A tyrosine stood out on the helical face of the target, a four-helix bundle copper-binding protein from Pseudomonadota, beside a hydrophobic patch bordered by charged side chains. Nothing here was measured: every structure and every change in binding was a prediction.

Target sequence: MPGVRQTAALQGCIVDCLECYSLCKQEAMNRCLEAGGPHVRPDHFRLMDDCAGICRTAADFMLSSSSFYPKVCAVCAEICDACAQSCEDIGGMDDCARACRGCAQSCRRLELPPSRGQRFG

Starting minibinder, 64 residues: SEAQRRAQQEAAREMSIDELKKRIEKAKRIIALLKASGEDSALHIGFNEQNLEVVKAELARQTA

Predicted complex (target, then binder):
């Protein structure tokens, strides 16, 4: 089993991924669609959708204790950074950009495998 | 699940009072966002509702 520090990091990452997923989804469907213009450019809107999808997937892999969650977290961090950059470039999306950056940071802490010193039951 | 509740409890025991209060507010916000999304989010809402319960109990324990 992972140590207490890694358990806390894992739980925090799940929370951050669900925050990022829910915020990106809501911002895309409401704020971006209402604003139009650069907010609905296909490249930006696709990144918002990608970020929401990967964050939900990462949360689900962590919740299921999948041995693949570190790899999914690595992809999630990359997509979250790209989405955050897109939000920053457009402007007026500070909440989403912060959630994406925070989620990327949390995911990077988990992209390495858990310690091999854990005992399997 | 019980394993998830235990993991949340273990994580909460390592949190300061300030961190617990912040986690409570974050969990409330996430639940509201998930409910507003219109997507099937029952599992994720359930995770956050359990986390809210666990963190509130730990906050009460630390402040008793």
């Amino acid at each position: 089993m992972p140590g207490v520090r890694q358990t806390a990091a894992l739980q925090g990452c799940i929370v951050d991924c669900l925050e990022c997923y829910s915020l990106c989804k809501q911002e895309a469907m409401n704020r971006c669609l209402e604003a139009g213009g650069p907010h609905v450019r296909p490249d930006h809107f696709r990144l918002m959708d990608d970020c929401a999808g990967i964050c939900r997937t990462a949360a689900d892999f962590m919740l299921s204790s999948s041995s693949f969650y570190p790899k999914v977290c690595a992809v999630c961090a990359e997509i979250c950074d790209a989405c955050a950059q897109s939000c920053e470039d457009i402007g007026g999306m500070d909440d989403c950009a912060r959630a994406c950056r925070g989620c990327a940071q949390s995911c990077r802490r988990l992209e390495l495998p858990p310690s091999r010193g854990q005992r399997f039951g | 699940s019980e394993a998830q509740r235990r993991a949340q409890q273990e994580a909460a025991r390592e949190m300061s009072i300030d961190e617990l209060k912040k986690r409570i507010e974050k969990a409330k916000r996430i639940i509201a966002l998930l409910k507003a999304s219109g997507e099937d989010s029952a599992l994720h809402i359930g995770f956050n509702e359990q986390n809210l319960e666990v963190v509130k109990a730990e906050l009460a324990r630390q402040t008793a």

The binder met this face with three helices. Helix 1 lay against the target's Val4, Ala8 and Gln11, while helix 2 ran from the target's Val15 to Gln26 and passed the tyrosine, Tyr21. The following loop reached the target's Lys25 and Arg56, and helix 3 covered its Ile14, Leu18 and Leu63. Each new design was made from, and compared with, the best one so far, called the working design. All edited residues belonged to the binder.

The first edit was Arg23 to Lys, and the modelled interface deteriorated sharply. From helix 2, the arginine had rested against the target's Val15, whereas the lysine found no lasting partner. The binder's Glu14, Lys26 and Phe47 also lost their packing against the target's Val4, Glu19 and Leu18, respectively. Positive charge alone was evidently no substitute for the original side chain.

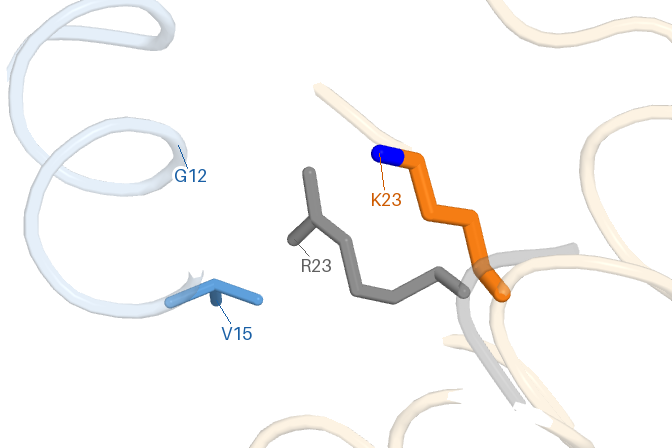
Arg23 to Lys, with the old side chain in gray, the new one in orange and the target's Gly12 and Val15 in blue. These views use one predicted model apiece and draw its polar contacts as dashes; the description keeps to bonds found in a majority of the models.

With Ser41 to Asn, the modelled interface improved. This loop serine had only grazed the target's Tyr21. Asparagine lay against the tyrosine and formed hydrogen bonds to both it and the target's Arg56, probably because its amide reaches farther and offers separate donor and acceptor groups. Asn41 entered the working design.

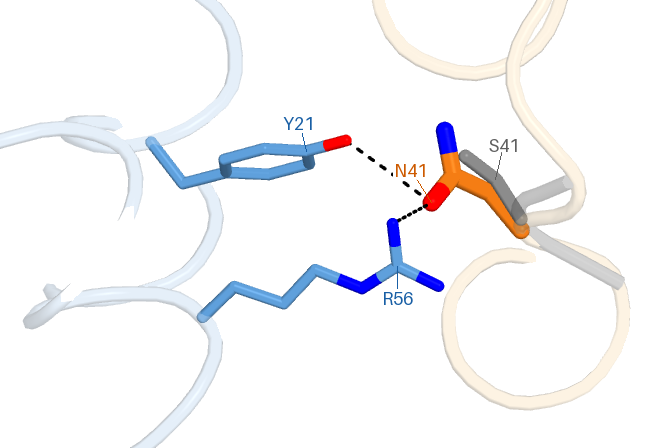
Ser41 to Asn, beside the target's Tyr21 and Arg56.

Leu33 to Arg improved the modelled interface as well. On helix 2, leucine had touched the target's Ser22, Leu23 and Gln26, and arginine kept those contacts while adding a hydrogen bond to Ser22. A long aliphatic stem with a polar tip seemed to suit this partly polar surface. The working design now carried Asn41 and Arg33.

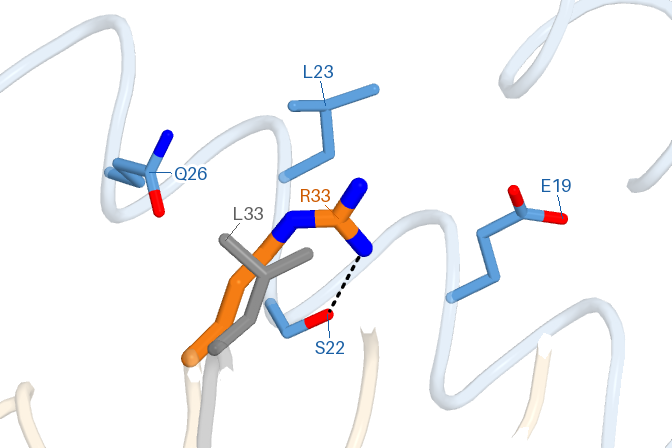
Leu33 to Arg, with the target's Glu19, Ser22, Leu23 and Gln26.

After Phe47 to Arg, the modelled interface deteriorated greatly. The helix 3 ring had covered the target's Ile14, Val15, Leu18 and Leu63. Arginine retained Ile14 and Leu63 and hydrogen-bonded to the target's Gln11, but let go of Val15 and Leu18, and the binder's Arg33 lost its bond to the target's Ser22. The new polar contact probably could not repay the cost of putting a charge on a hydrophobic patch.

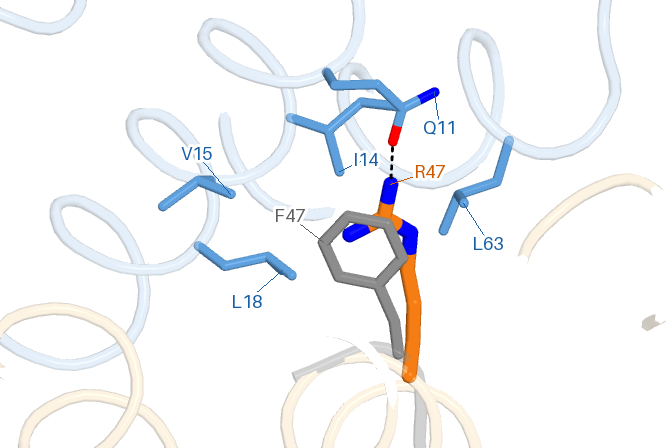
Phe47 to Arg, among the target's Gln11, Ile14, Val15, Leu18 and Leu63.

Ala7 to Tyr left the modelled interface essentially unchanged. Alanine on helix 1 had scarcely reached the target's Thr7 and Gln11, and the tyrosine settled against both. The added contact brought no clear predicted benefit, so the edit was not kept.

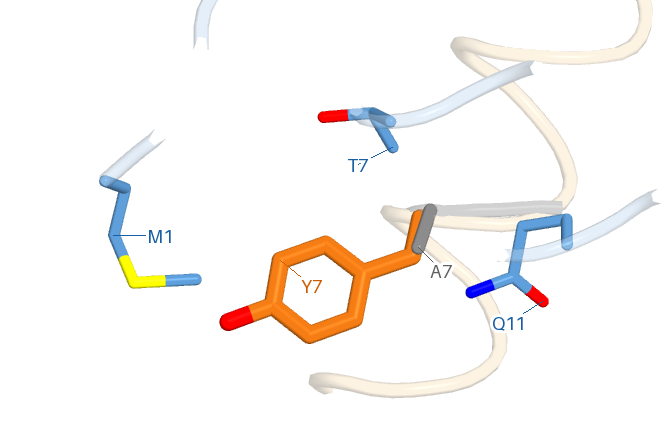
Ala7 to Tyr, near the target's Met1, Thr7 and Gln11.

One design combined Arg23 to Trp with Glu39 to Met, and its modelled interface deteriorated markedly. Tryptophan stayed on the target's Val15 and also reached its Gly12. In the loop, methionine still touched the target's Lys25 but gave up the glutamate's salt bridges to Lys25 and Arg56 and its hydrogen bond to Tyr21. Losing that polar network was a plausible cause, although the effects of the two edits could not be separated.

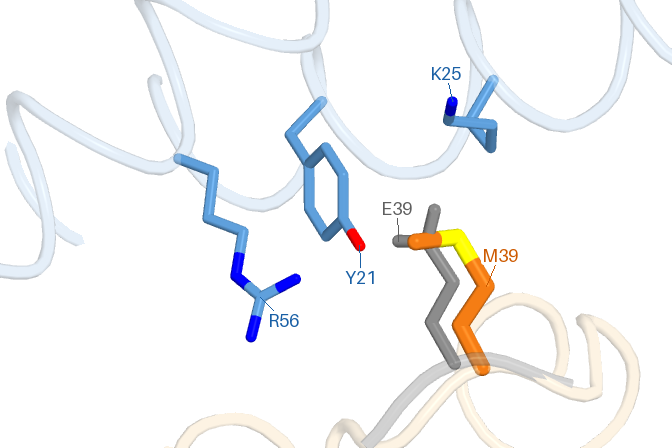
Glu39 to Met, with the target's Tyr21, Lys25 and Arg56.

Arg33 to Gln caused a large deterioration in the modelled interface. Like arginine, glutamine hydrogen-bonded to the target's Ser22 and lay against Ser22 and Leu23, but packing against the target's Gln26 gave way to a backbone hydrogen bond. So modest a shift hardly explained the size of the loss. Arginine's length or charge may have mattered beyond its bond to the serine.

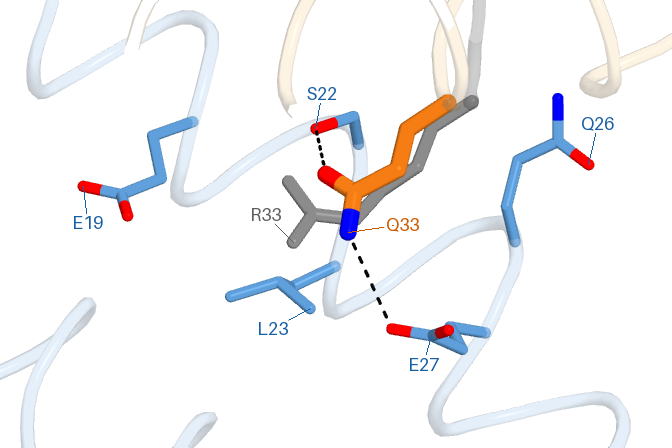
Arg33 to Gln, alongside the target's Glu19, Ser22, Leu23, Gln26 and Glu27.

When Glu14 to Met was paired with Asn51 to Asp, the modelled interface deteriorated severely. Glu14 on helix 1 had leaned on the target's Val4, and Asn51 on helix 3 had just brushed its Val15. The edited binder could not be placed reliably on the target, so there were no new contacts to interpret, and neither edit could be blamed individually.

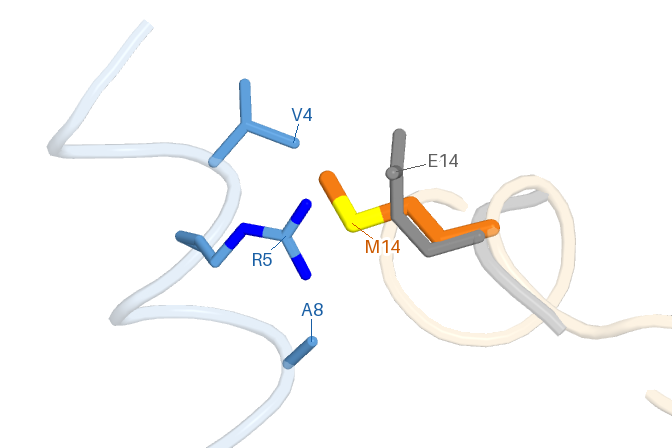
Glu14 to Met, with the variant laid onto the earlier design's pose near the target's Val4, Arg5 and Ala8.

Following Asp40 to Met, the modelled interface deteriorated. Both versions of this loop residue made a backbone hydrogen bond with the target's Arg56, so the contacts did not account for the difference. Aspartate may have better suited the loop's shape or the positive charge nearby on the target.

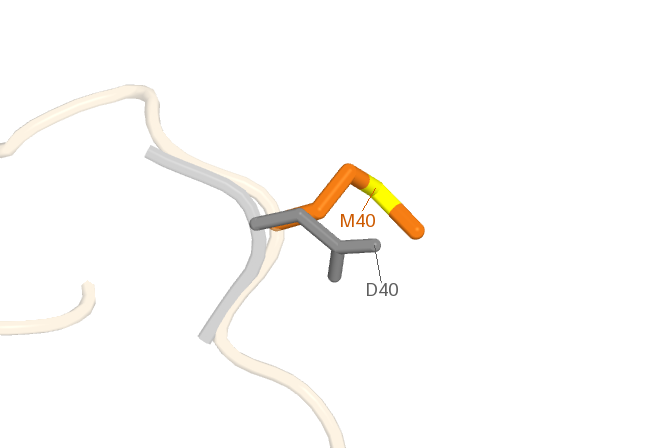
Asp40 to Met, with no target residue close enough to be drawn.

The edit Arg33 to Phe made the modelled interface deteriorate steeply. The ring kept contact with the target's Ser22 and Gln26 and reached its Tyr21 and Lys25, but left Leu23 and could not hydrogen-bond to Ser22. Elsewhere, helix 1 contacts rearranged and the binder's Arg29 lost its salt bridge to the target's Glu19. Of the residues tried at position 33, only arginine combined the serine hydrogen bond with packing against both Leu23 and Gln26, which may explain its advantage.

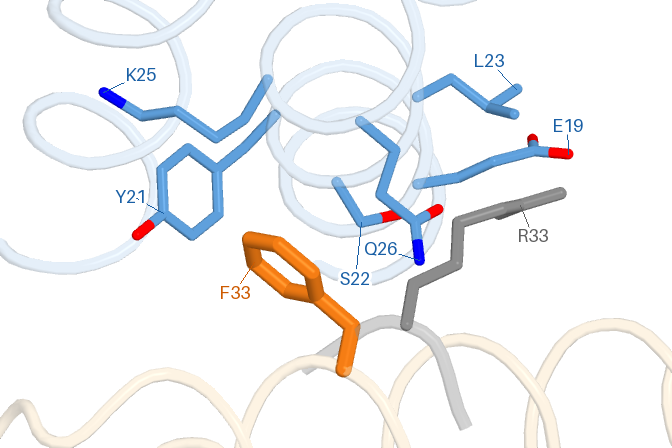
Arg33 to Phe, with the target's Glu19, Tyr21, Ser22, Leu23, Lys25 and Gln26.

With His44 to Ala, the modelled interface deteriorated substantially. This helix 3 histidine had lain against the target's Leu18 and Arg56 and hydrogen-bonded to its Asp60, and alanine kept only Leu18. The binder's Leu43 gained contact with the target's Leu63, and Asn41's bond to Arg56, which came and went between models, reappeared. Neither apparently made up for a side chain too short to engage the target's charged pair.

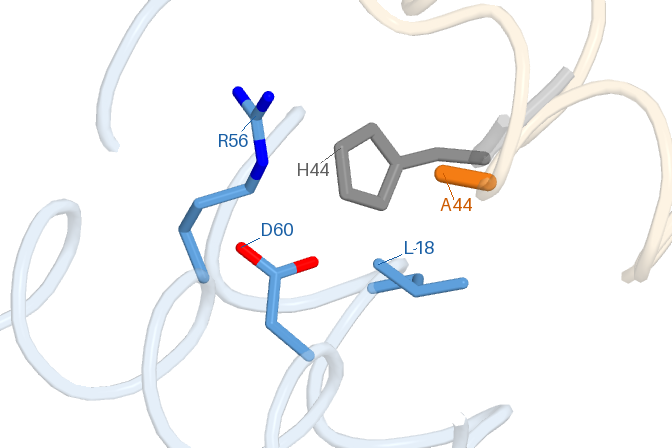
His44 to Ala, facing the target's Leu18, Arg56 and Asp60.

Glu10 to Thr brought a sharp deterioration of the modelled interface. The helix 1 glutamate had only skimmed the target's Thr7, and threonine made no consistent contact. Farther off, the binder's Arg29 and Arg33 lost their polar links to the target's Glu19 and Ser22, respectively. The local contacts explained little, though a β-branched residue, less suited to a helix, might have shifted how the binder sat.

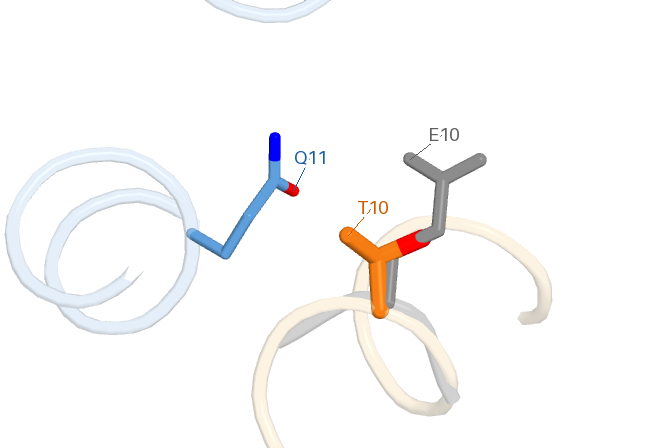
Glu10 to Thr, with the old binder laid onto the new pose near the target's Gln11.

After His44 to Glu, the modelled interface held about level. Glutamate kept the contact with the target's Leu18 and formed a salt bridge to its Arg56, but put a negative charge near Asp60, the histidine's former hydrogen-bond partner. Elsewhere, the binder gained contacts with the target's Gln26 and Leu63 and lost a salt bridge to its Glu19. Gains and costs seemed to cancel, and the working design kept His44.

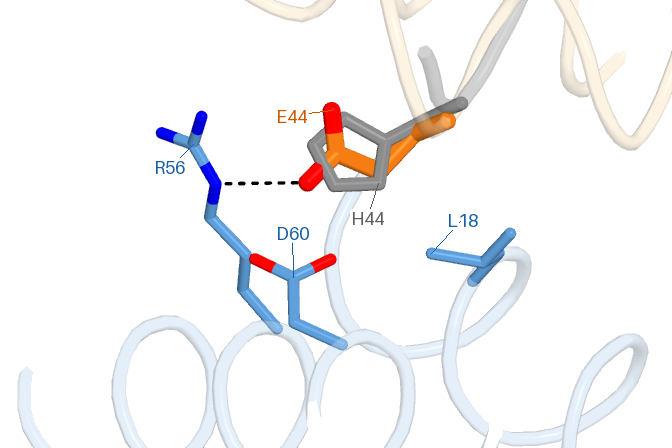
His44 to Glu, beside the target's Leu18, Arg56 and Asp60.

Lys26 to Val came next, and the modelled interface deteriorated heavily. From helix 2, lysine had laid its stem along the target's Val15 and Glu19 while its amine formed salt bridges with Asp16 and Glu19. Valine, short and uncharged, made only glancing contact with Val15 and Glu19. The loss probably reflected the removal of both packing and charge pairing.

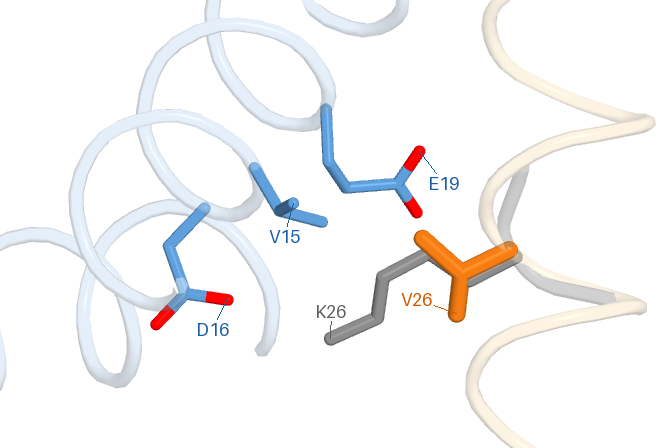
Lys26 to Val, with the target's Val15, Asp16 and Glu19.

With Gln4 to Thr, the modelled interface deteriorated drastically. Near the start of helix 1, glutamine had hydrogen-bonded to the target's Gln11. The shorter threonine might have failed to span that gap, but the predicted arrangement of the complex was too uncertain to tell.

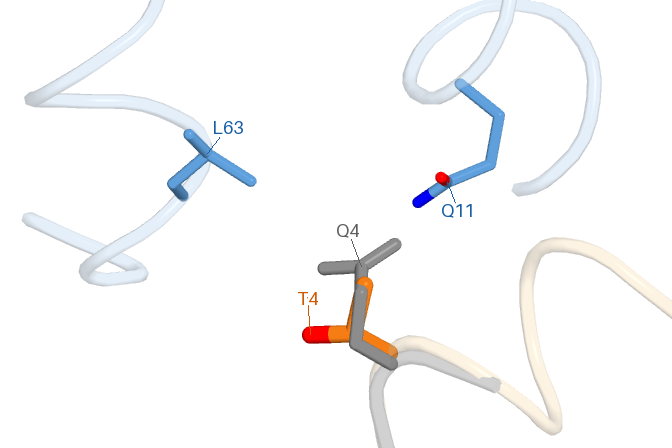
Gln4 to Thr, with the variant laid onto the earlier design's pose by the target's Gln11 and Leu63.

Ala7 to Lys and Ala27 to Val, made together, improved the modelled interface. Lysine lay along the target's Thr7 and Gln11, which alanine had hardly reached. On helix 2, valine lightly touched the target's Val15 where alanine had had no regular partner, while the binder's Phe47 lost its own contact with Val15. Either edit, or both, could have been responsible, and both joined Asn41 and Arg33 in the working design.

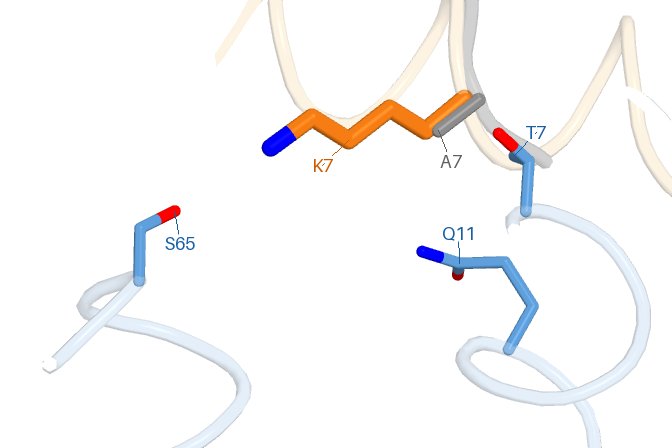
Ala7 to Lys, near the target's Thr7, Gln11 and Ser65.

Arg23 to Met made no appreciable difference to the modelled interface. Methionine rested on the target's Val15 as arginine had, and the binder's Glu39 and Phe47 regained packing against the target's Lys25 and Val15. Set beside the lysine result, this suggested that contact with Val15 mattered more than charge. Tryptophan had also kept that contact, but its companion edit obscured its effect. Arg23 stayed.

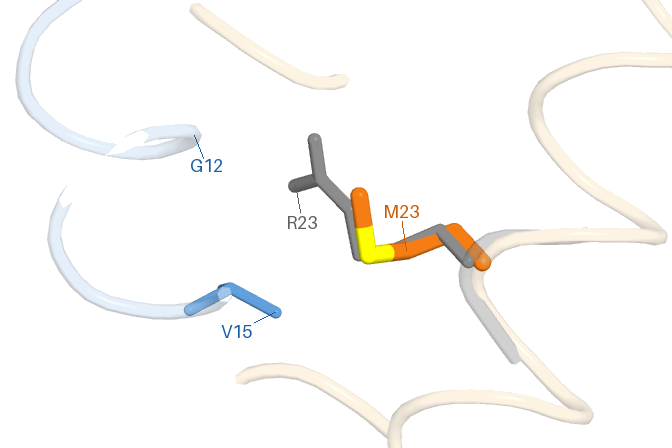
Arg23 to Met, with the target's Gly12 and Val15.

His44 to Glu was repeated on the updated working design, and the modelled interface again remained much the same. Glutamate touched the target's Leu18 and paired with its Arg56, while a like-charge approach replaced the hydrogen bond to Asp60. The binder's Leu43 gained the target's Leu63, but Lys7 and Phe47 lost the target's Gln11 and Leu18. The exchange appeared to be even and was not carried forward.

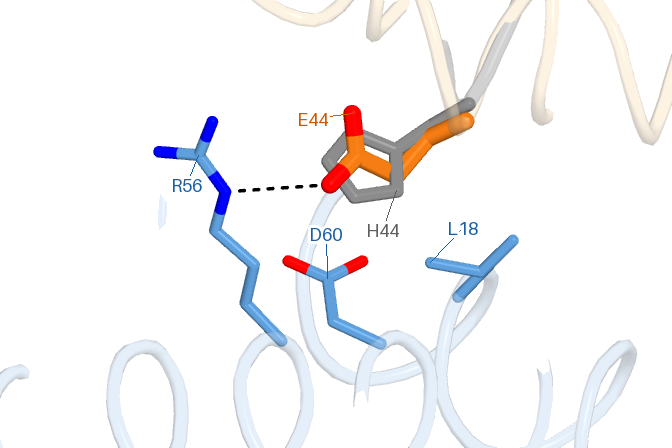
His44 to Glu in the updated working design, with the target's Leu18, Arg56 and Asp60.

The best design overall carried Ala7 to Lys, Ala27 to Val, Leu33 to Arg and Ser41 to Asn. Its modelled interface was greatly improved over the starting one and was predicted with confidence.

Final sequence: SEAQRRKQQEAAREMSIDELKKRIEKVKRIIARLKASGEDNALHIGFNEQNLEVVKAELARQTA

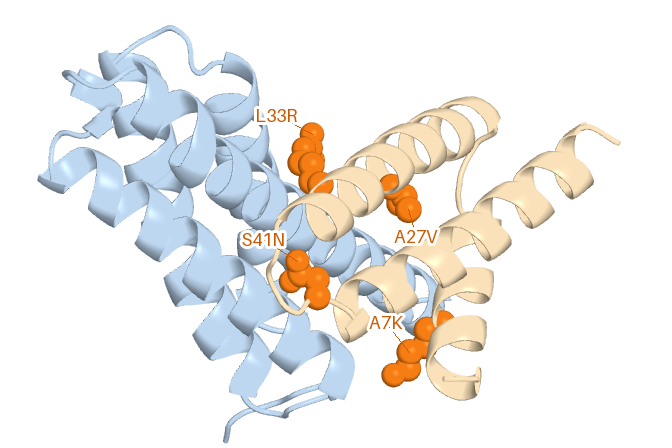
The whole final complex, with the target in pale blue, the binder in pale orange and the side chains that differ from the start as orange spheres.

Against this target, the predictions favored a hydrophobic center surrounded by well-matched polar side chains. At the center, the binder's Phe47 covered the target's Ile14, Leu18 and Leu63, and its Ile30, never edited, covered Val15 and Leu18. Binder position 23 appeared to need a side chain that stayed against the target's Val15, with arginine and methionine serving about equally.

Around that center, the models favored Lys26 opposite the target's Asp16 and Glu19, Arg33 along its Ser22, Leu23 and Gln26, and Asn41 at its Tyr21. Position 44 accepted histidine or glutamate, both polar and long enough to reach the target's Arg56. The favored loop kept Asp40 and, on less direct evidence, Glu39 opposite the target's Lys25 and Arg56. Lys7 and Val27 were supported only as a pair.

The predictions disfavored arginine in place of the central phenylalanine, short nonpolar residues at binder positions 26 and 44, glutamine or phenylalanine at 33, lysine at 23, methionine at 40, and threonine at 4 or 10. Extra contact alone did not ensure a gain, and a residue with little contact was not necessarily free to change. The clearest predicted gains came from side chains that added a hydrogen bond while preserving the packing already there.